A valine sits on a helix of the DNA protection during starvation protein from Chlamydiota, with a glycine just before it and two more a turn farther along. Glycine has no side chain, so the valine makes a small, greasy bump on a low stretch of this target's surface.

The target sequence: MELETGMDKDQRGVVAGGLSKLLADTYILYLKTQNSHWNVIGPEFYSLHLLFQSQYEEMAEAVDEIAERIRALGFFIEGTSEAFGNLSTVHEDEKVLPKHEMIQQLVKGHEVVICEARNLSDLAEEHKDPATVDLMGRRLNAHEKAAWMLRSQL

The starting design, a 75-residue minibinder with two helices: SNWVRRIFEAALEALENAKEILRKQLKKLEEEDDGDDDDDLKKKKKRRRKQIAWFDKSRAEVAEKMEEFEEEQNQ

Computed backbone of the complex, before any changes:
């Protein structure tokens, strides 16, 4: 289907390619955060349990938003867990980590997504996509705040 | 049998397609370069090279995951 929105298919494709990577990374980070919510132990359990929950709930909304932006640009999503895991470069741990390492890994995951969102903001600006620039600004604000709150637990 | 490999290949293809579009854009900018001191053109070329490098890095990381997966299957 040809879209008449002021972006050509190549412009939409470049942005959608970047958004697809971000979608996968955000989804894996959401799962890591939810897993941490389940498995954290220690004297800070209650506060961390609630912090992790608020963060993965925010990322669940973000996943939907990113996916719908890809769709609005005219591209389908391969939204299986295997596709996301294969595309994502957010590190997945094979075991439950102690609290400090758990939090450190979540911070690293946010940094991956932050750097990608920053790059994608520049890419979208160059390809006539201010709606994606706005989305990236909101993602940067959310992930940078989340990373700061996680670092404060170390 | 080859389902997981096909998914890795689809991920790599998506990143490669975005990179190839950027390469075409860079080639057009290089064809517009007449050797002038156009700072705007220099900035655009630098940004395109940076964007291409980002997709290359992402593709290399996905390819590394694919290699690790294949090594696990051979054990």
């Amino acid at each position: 289907m040809e879209l008449e929105t002021g972006m050509d298919k190549d412009q939409r494709g470049v942005v959608a390619g970047g958004l697809s990577k971000l979608l996968a990374d955000t989804y894996i980070l959401y799962l890591k955060t939810q897993n941490s919510h389940w498995n954290v132990i220690g004297p800070e359990f209650y506060s961390l349990h609630l912090l992790f929950q608020s963060q993965y709930e925010e990322m669940a909304e973000a996943v939907d938003e990113i996916a719908e932006r890809i769709r609005a640009l005219g591209f389908f999503i391969e939204g299986t867990s295997e596709a996301f895991g294969n595309l994502s470069t957010v590190h997945e741990d094979e075991k439950v980590l102690p609290k400090h390492e758990m939090i450190q890994q979540l911070v690293k995951g946010h940094e991956v997504v932050i750097c990608e969102a920053r790059n994608l903001s520049d890419l979208a600006e160059e390809h006539k996509d201010p709606a994606t620039v706005d989305l990236m600004g909101r993602r940067l604000n959310a992930h940078e705040k989340a990373a700061w709150m996680l670092r404060s637990q170390l | 049998s080859n389902w997981v490999r096909r998914i890795f290949e689809a991920a790599l293809e998506a990143l490669e397609n975005a990179k190839e579009i950027l390469r075409k854009q860079l080639k057009k900018l290089e064809e517009e370069d007449d050797g002038d001191d156009d700072d705007d053109l220099k900035k655009k070329k630098k940004r395109r090279r940076k964007q291409i490098a980002w997709f290359d890095k992402s593709r290399a990381e996905v390819a590394e995951k694919m290699e690790e997966f294949e090594e696990e299957q051979n054990q």

All structures here are computed, and each rise or fall in binding is a prediction that no experiment has checked. Replacements are always made in the binder, and each variant is compared with the best so far, the working design.

The first variant is W3R+I7G+E72R, and its predicted effect is strongly positive. The starting design has no dependable position on the target, whereas this one settles into place. The new residues hardly participate: R3 grazes the target's E82, G7 its N86 and R72 its E94. Removing bulk at positions 3 and 7 may let the first helix approach, but such faint contacts cannot single out a cause. This becomes the working design.

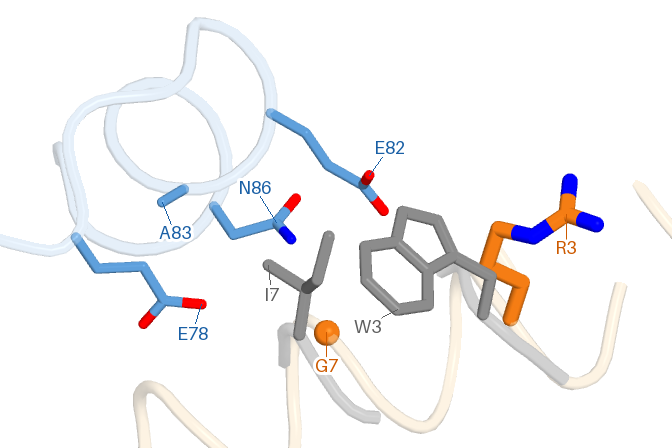
I7G and W3R near target E78, E82, A83 and N86, with old side chains in gray, new ones in orange and target residues in blue. Each close-up shows one of several predicted models, with close polar atoms joined by dashes; the discussion ignores those that don't recur across predictions.

A14N+Q51W scores above the working design. On the first helix, A14 has no lasting contact, but N14 hydrogen-bonds to the target's S20 and the backbone of its F76. On the second, Q51 rests against target L123, while W51 spreads across D122, L123, E126 and H127 and hydrogen-bonds to N119. The binder also shifts, bringing its I21 onto target V14. An amide suits exposed backbone and a broad ring buries more surface, so either replacement could be helping. Both carry forward.

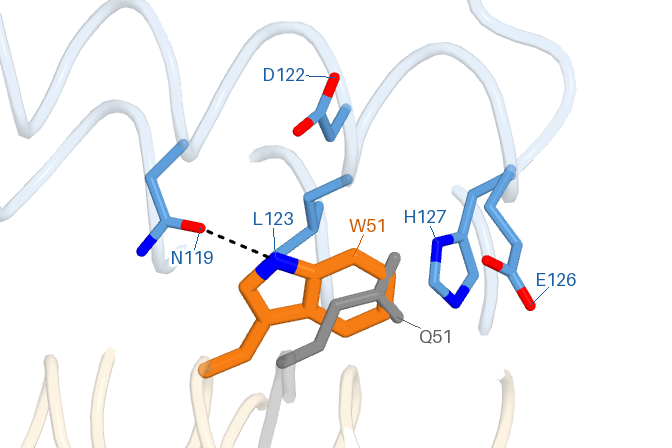
Q51W beside target N119, D122, L123, E126 and H127.

With L15V+R47Y+F69Y, predicted binding is essentially unchanged. L15 lies against the target's G17, K21 and L87, which the shorter valine only skims. Y47 gives up arginine's salt bridge to target E126, and position 69 stays out of the interface. A new contact between binder F55 and target K21 may offset the losses. The working design stays as it is.

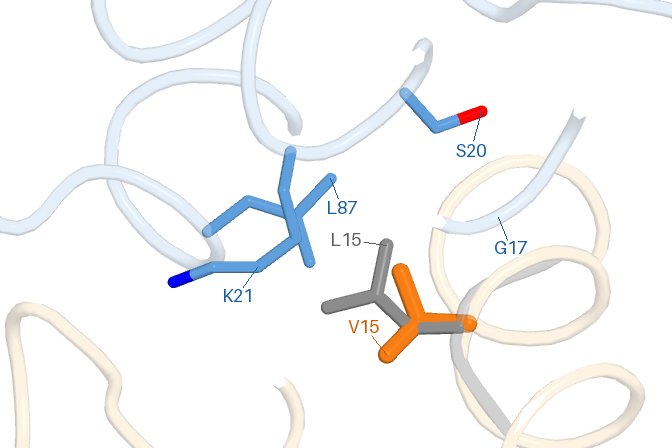
L15V with target G17, S20, K21 and L87.

F8I+N14Y+W54H is predicted to bind more weakly and is set aside. Y14 keeps the hydrogen bond to the target's F76 backbone but loses the one to S20. H54 still bonds to target E116, yet its smaller ring no longer covers G18, K21 or L120. Binder W51 also loses its bond to target N119, while position 8 stays on N86. The missing hydrogen bonds are a plausible cost, though no replacement is tested alone.

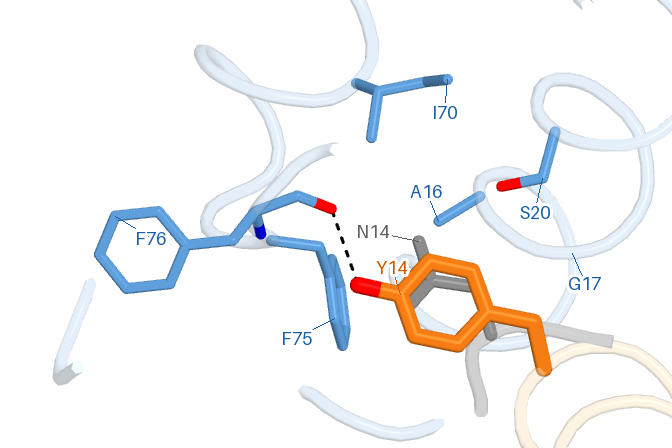
N14Y among target A16, G17, S20, I70, F75 and F76.

F8I+L15M scores level with the working design. I8 retains phenylalanine's contact with target N86 and adds A83. M15 keeps only K21 of leucine's target partners, and binder R6 gains a salt bridge to target E78. These exchanges between hydrophobic side chains seem tolerable together, but they are not kept.

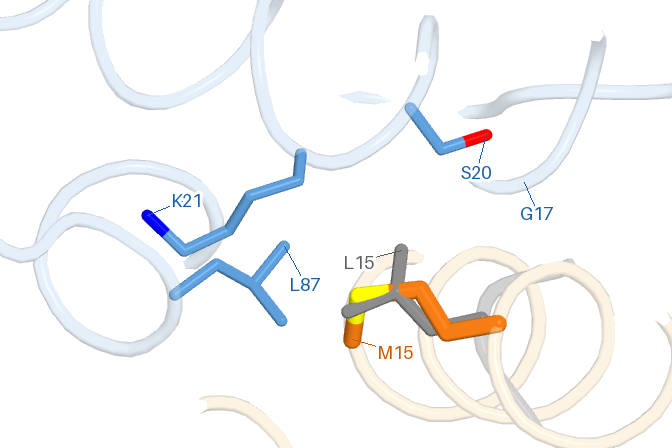
L15M beside target G17, S20, K21 and L87.

For I21S+K57N, the predicted effect is negative. I21 covers the target's D10, G13 and V14, the valine among the glycines. Serine hydrogen-bonds to D10 but leaves G13 and V14, and binder N14 loses its bond to the target's F76 backbone. Position 57 gives up only a glancing touch on target T89. The likeliest reading is that a new polar bond does not repay the lost nonpolar packing.

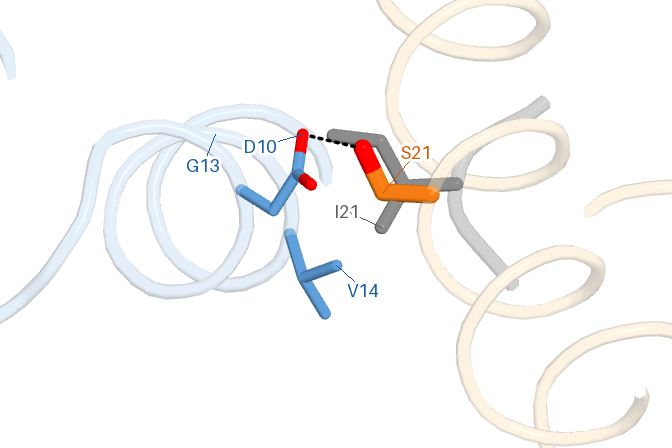
I21S facing target D10, G13 and V14.

I21K+K44W is far less likely to bind, by the model. The local contacts do not explain so large a drop: K21 reaches the same target residues as isoleucine, and W44 hydrogen-bonds to target E126, which K44 only brushes. Elsewhere, however, binder N14 loses its bonds to target S20 and F76. Perhaps a charged, flexible side chain at 21 unsettles the first helix, though W44 could also be responsible.

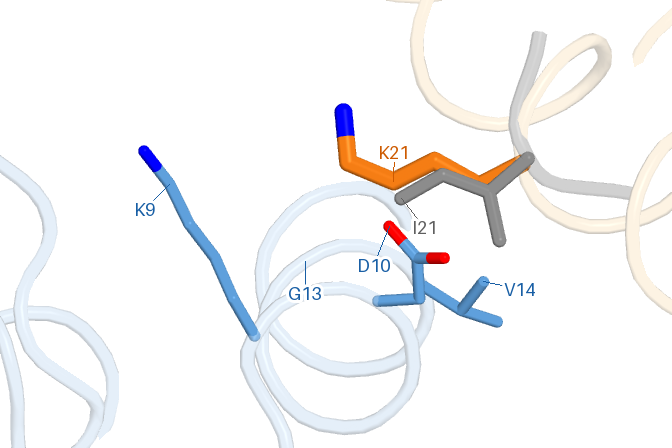
I21K with target K9, D10, G13 and V14.

W51R+V62N scores below the working design. R51 keeps contact with target L123 and forms a salt bridge to E126, but gives up tryptophan's contacts with N119, D122 and H127. N62 adds hydrogen bonding to target T89, where valine has no stable partner. Even beside acidic residues, then, a broad ring appears to be worth more than a complementary charge.

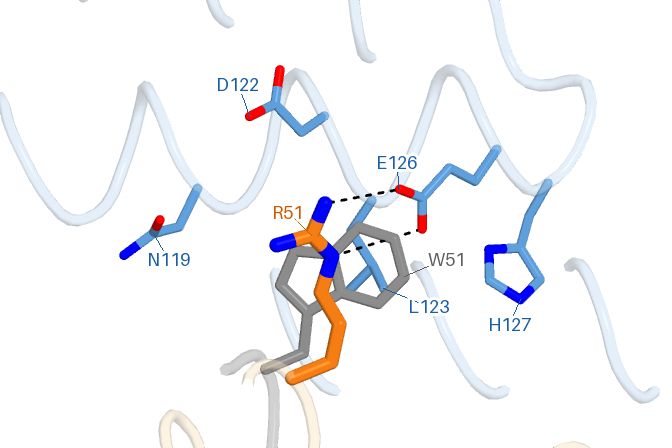
W51R against target N119, D122, L123, E126 and H127.

The predicted effect of F8Y+F55E is about neutral. Y8 lets go of target N86, and E55 leaves the flat patch at target G17 and G18 where phenylalanine lies. Other contacts rearrange: binder W51 loses several partners but reaches target G17, and binder L22 and K50 meet target L123 and N119, respectively. That may compensate, so neither phenylalanine looks indispensable. The variant is not adopted.

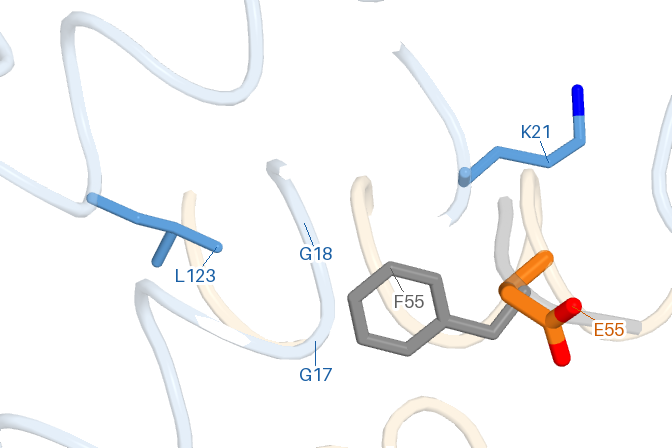
F55E near target G17, G18, K21 and L123.

Weaker binding is predicted for W51N+F69Y. Of tryptophan's target partners, the small asparagine retains only L123. The binder shifts, and its N14 loses the bonds to target S20 and F76. Since position 69 makes no lasting contact and F69Y has already appeared in a neutral variant, losing the ring at 51 is the likelier cause.

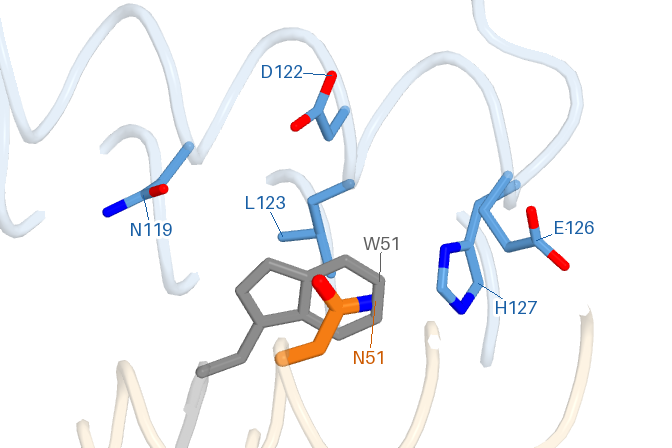
W51N with target N119, D122, L123, E126 and H127.

L15M+W51Q is less likely to bind, by the model. Restoring the original glutamine keeps contact with target L123 and gives a hydrogen bond to E126, but covers less of that helix, and the binder moves. M15 again touches only target K21. L15M was tolerated alongside F8I, so this result also points toward the value of tryptophan at 51.

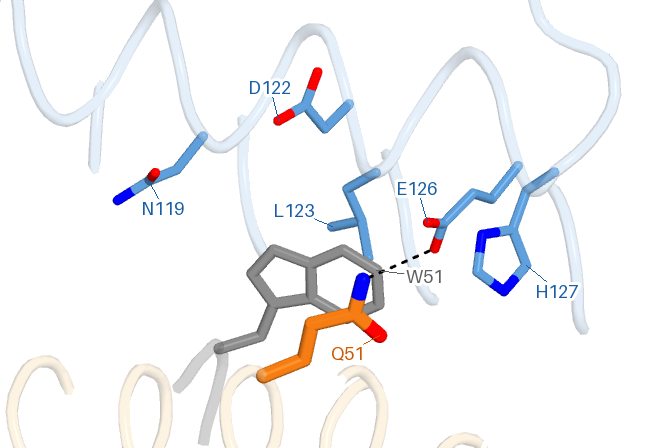
W51Q beside target N119, D122, L123, E126 and H127.

A10L+L22N scores far below the working design. The binder can no longer be placed reliably, so there are no new contacts to inspect. In the working design, A10 sits against target E78 and L22 against target V14. Leucine may be too bulky for the first spot, and asparagine too polar for the second. Either or both could account for the result.

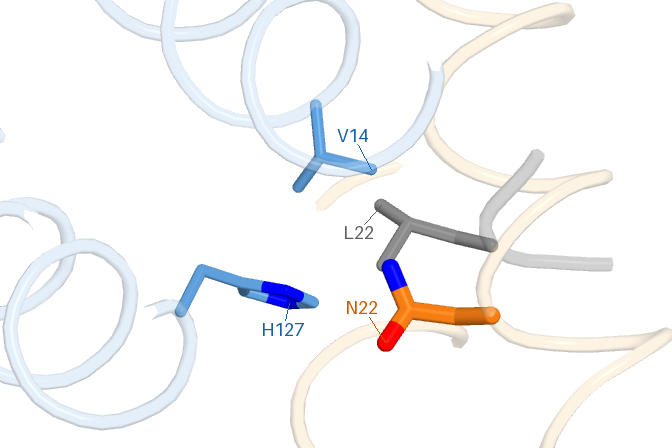
L22N with target V14 and H127.

V4T+W54N is predicted to bind more tightly. W54 spans the target's G18, K21, E116, N119 and L120, with a hydrogen bond to E116, while N54 simply hydrogen-bonds to N119. T4 grazes target E82, where valine has no persistent contact. Farther along, binder K65 gains a bond to the backbone of target N86. The second helix may seat better with a compact amide at 54, but shrinking the residue is no guarantee, given the earlier variant with histidine, and T4 may contribute. Both replacements join the working design.

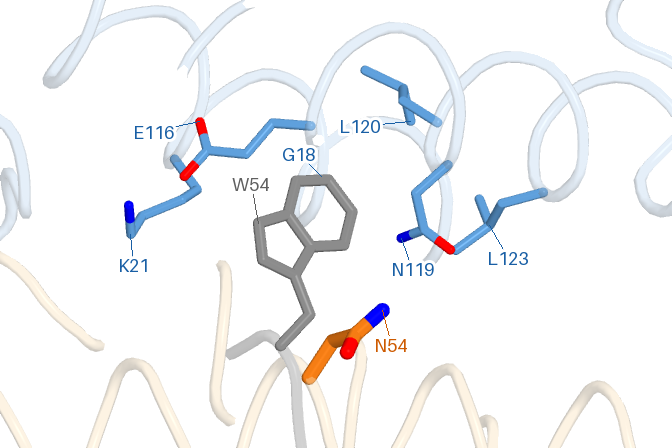
W54N among target G18, K21, E116, N119, L120 and L123.

I21V+M66Y has a strongly negative predicted effect. Valine is just one carbon smaller than isoleucine, and it keeps target D10 and V14 while losing G13. Binder A10, A11 and N14 also lose their respective contacts with target E78, A83 and F76, although T4 gains hydrogen bonding to E82. Position 66 has no steady partner before or after. The first helix seems to sit less well, though an indirect effect of Y66 cannot be excluded.

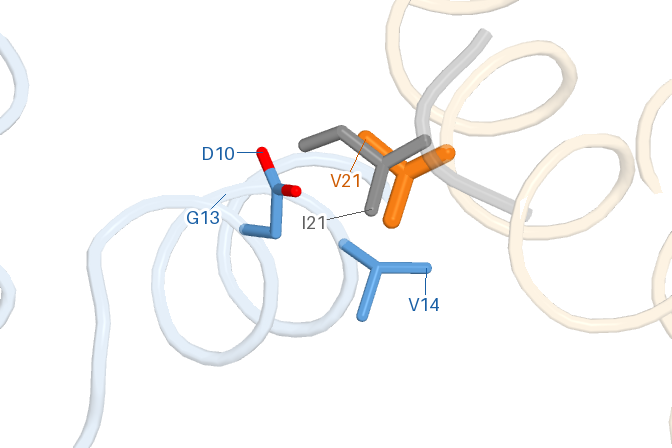
I21V facing target D10, G13 and V14.

By the model, I21T+R48Y+V62D is less likely to bind. T21, shaped much like valine, also misses target G13. Y48 trades arginine's salt bridge to target E126 for a hydrogen bond, and position 62 moves from target L87 to T89 as it becomes charged. The whole binder shifts. Each replacement gives up a chemically well-matched contact, so the cost may be shared.

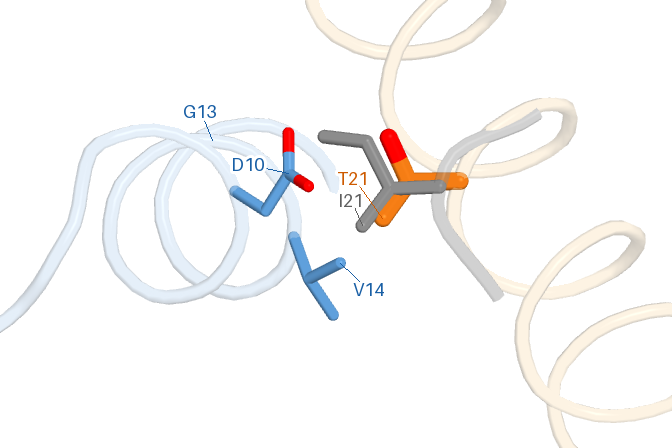
I21T beside target D10, G13 and V14.

F8I+I21V scores below the working design. V21 again falls short of target G13, and I8 only brushes target N86, where phenylalanine rests firmly. On the second helix, E61, V62 and K65 lose contacts with target T89, L87 and G85, respectively. The recurring loss of G13 suggests that isoleucine's extra reach matters, although F8I may add to the drop.

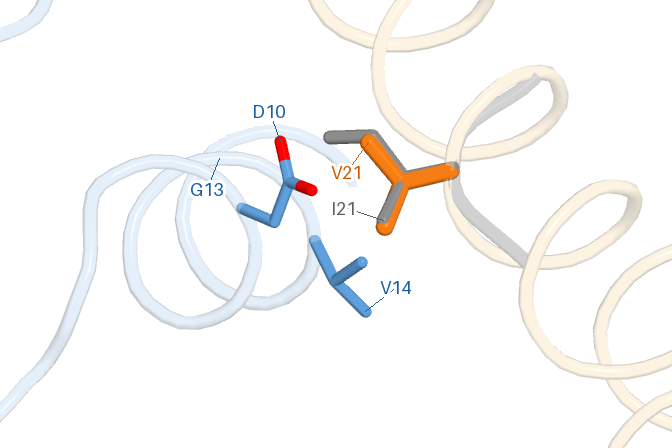
I21V with target D10, G13 and V14.

The predicted effect of F8I+M66Y is negative. I8 stays on target N86, and Y66 finds target H91 and Q105, which methionine does not engage. Elsewhere, binder N54 gains a bond to target E116 and binder L15 leaves target K21. These contacts offer no clear explanation, but with I21 intact here, they caution against blaming the earlier drops entirely on I21V.

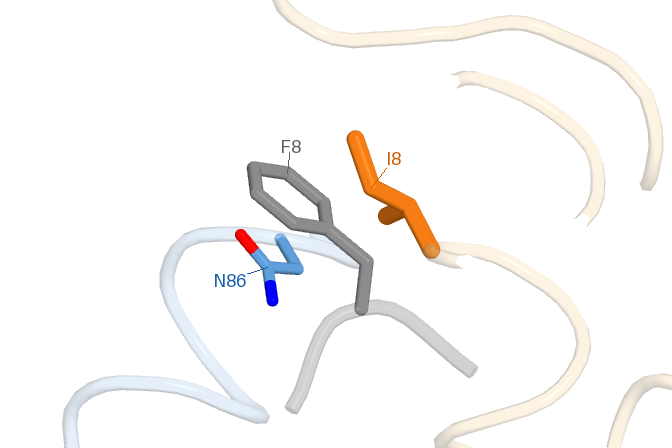
F8I next to target N86.

L15Y+N17Y is predicted to bind more weakly. Y15 keeps leucine's contacts with target K21 and L87 but loses S20. Y17 lies against target K9, G13 and F75, a patch that asparagine scarcely reaches. Meanwhile, binder A10 separates from target E78, and binder K65 from target N86. The larger rings may win local contact at the expense of the fit elsewhere.

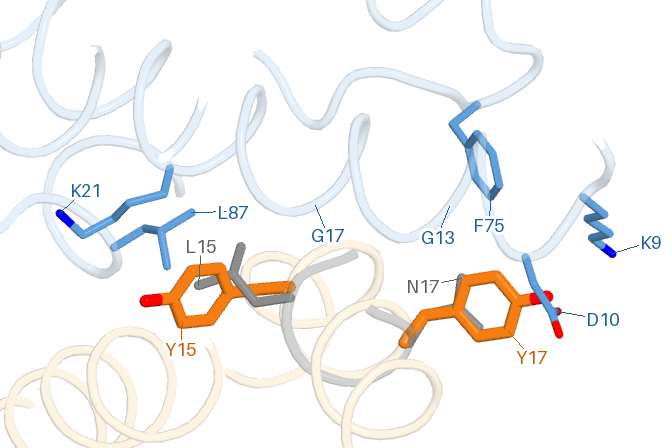
L15Y and N17Y with target K9, D10, G13, G17, K21, F75 and L87.

The best design overall is therefore W3R+V4T+I7G+A14N+Q51W+W54N+E72R. It scores far above the start, and its interface is predicted with confidence.

Its sequence: SNRTRRGFEAALENLENAKEILRKQLKKLEEEDDGDDDDDLKKKKKRRRKWIANFDKSRAEVAEKMEEFEERQNQ

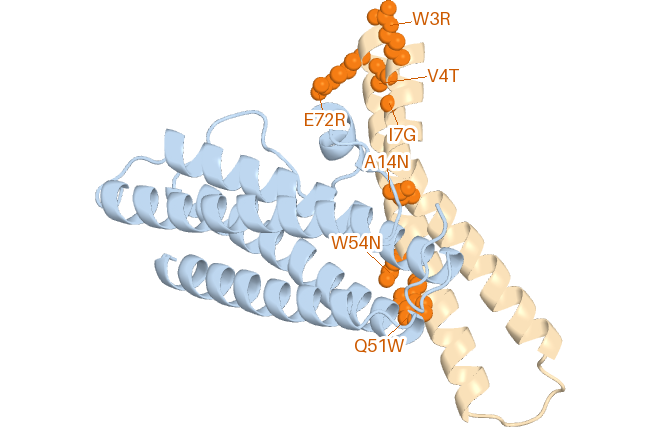
The final complex, with the target in pale blue, the binder in pale orange and side chains that differ from the start as orange spheres.

Against this target, the predictions favor close nonpolar packing supported by well-placed hydrogen bonds. Because replacements always come in groups, the role of any one position remains an inference. The best-supported choices are isoleucine at binder position 21, covering target D10, G13 and V14, and tryptophan at 51, spanning the target helix from N119 to H127. Every variant that replaces either one scores lower.

Around them, the favored binder has leucine at 22 against target V14, a moderately sized hydrophobic residue at 15 by target K21 and L87, and alanines at 10 and 11 against target E78 and A83. Asparagines supply short polar links, from 14 to target S20 and the F76 backbone, and from 54 to target N119. Binder R47 and R48 pair with target E126, although R47 appears replaceable, and binder K65 bonds to the target backbone around N86. The combination of R3, G7 and R72 is also favored, despite making little contact.

The predictions argue against shorter, polar or charged residues at 21, against trading the ring at 51 for a salt bridge or an amide, against combining bulk at 10 with polarity at 22, and against placing tyrosines at both 15 and 17.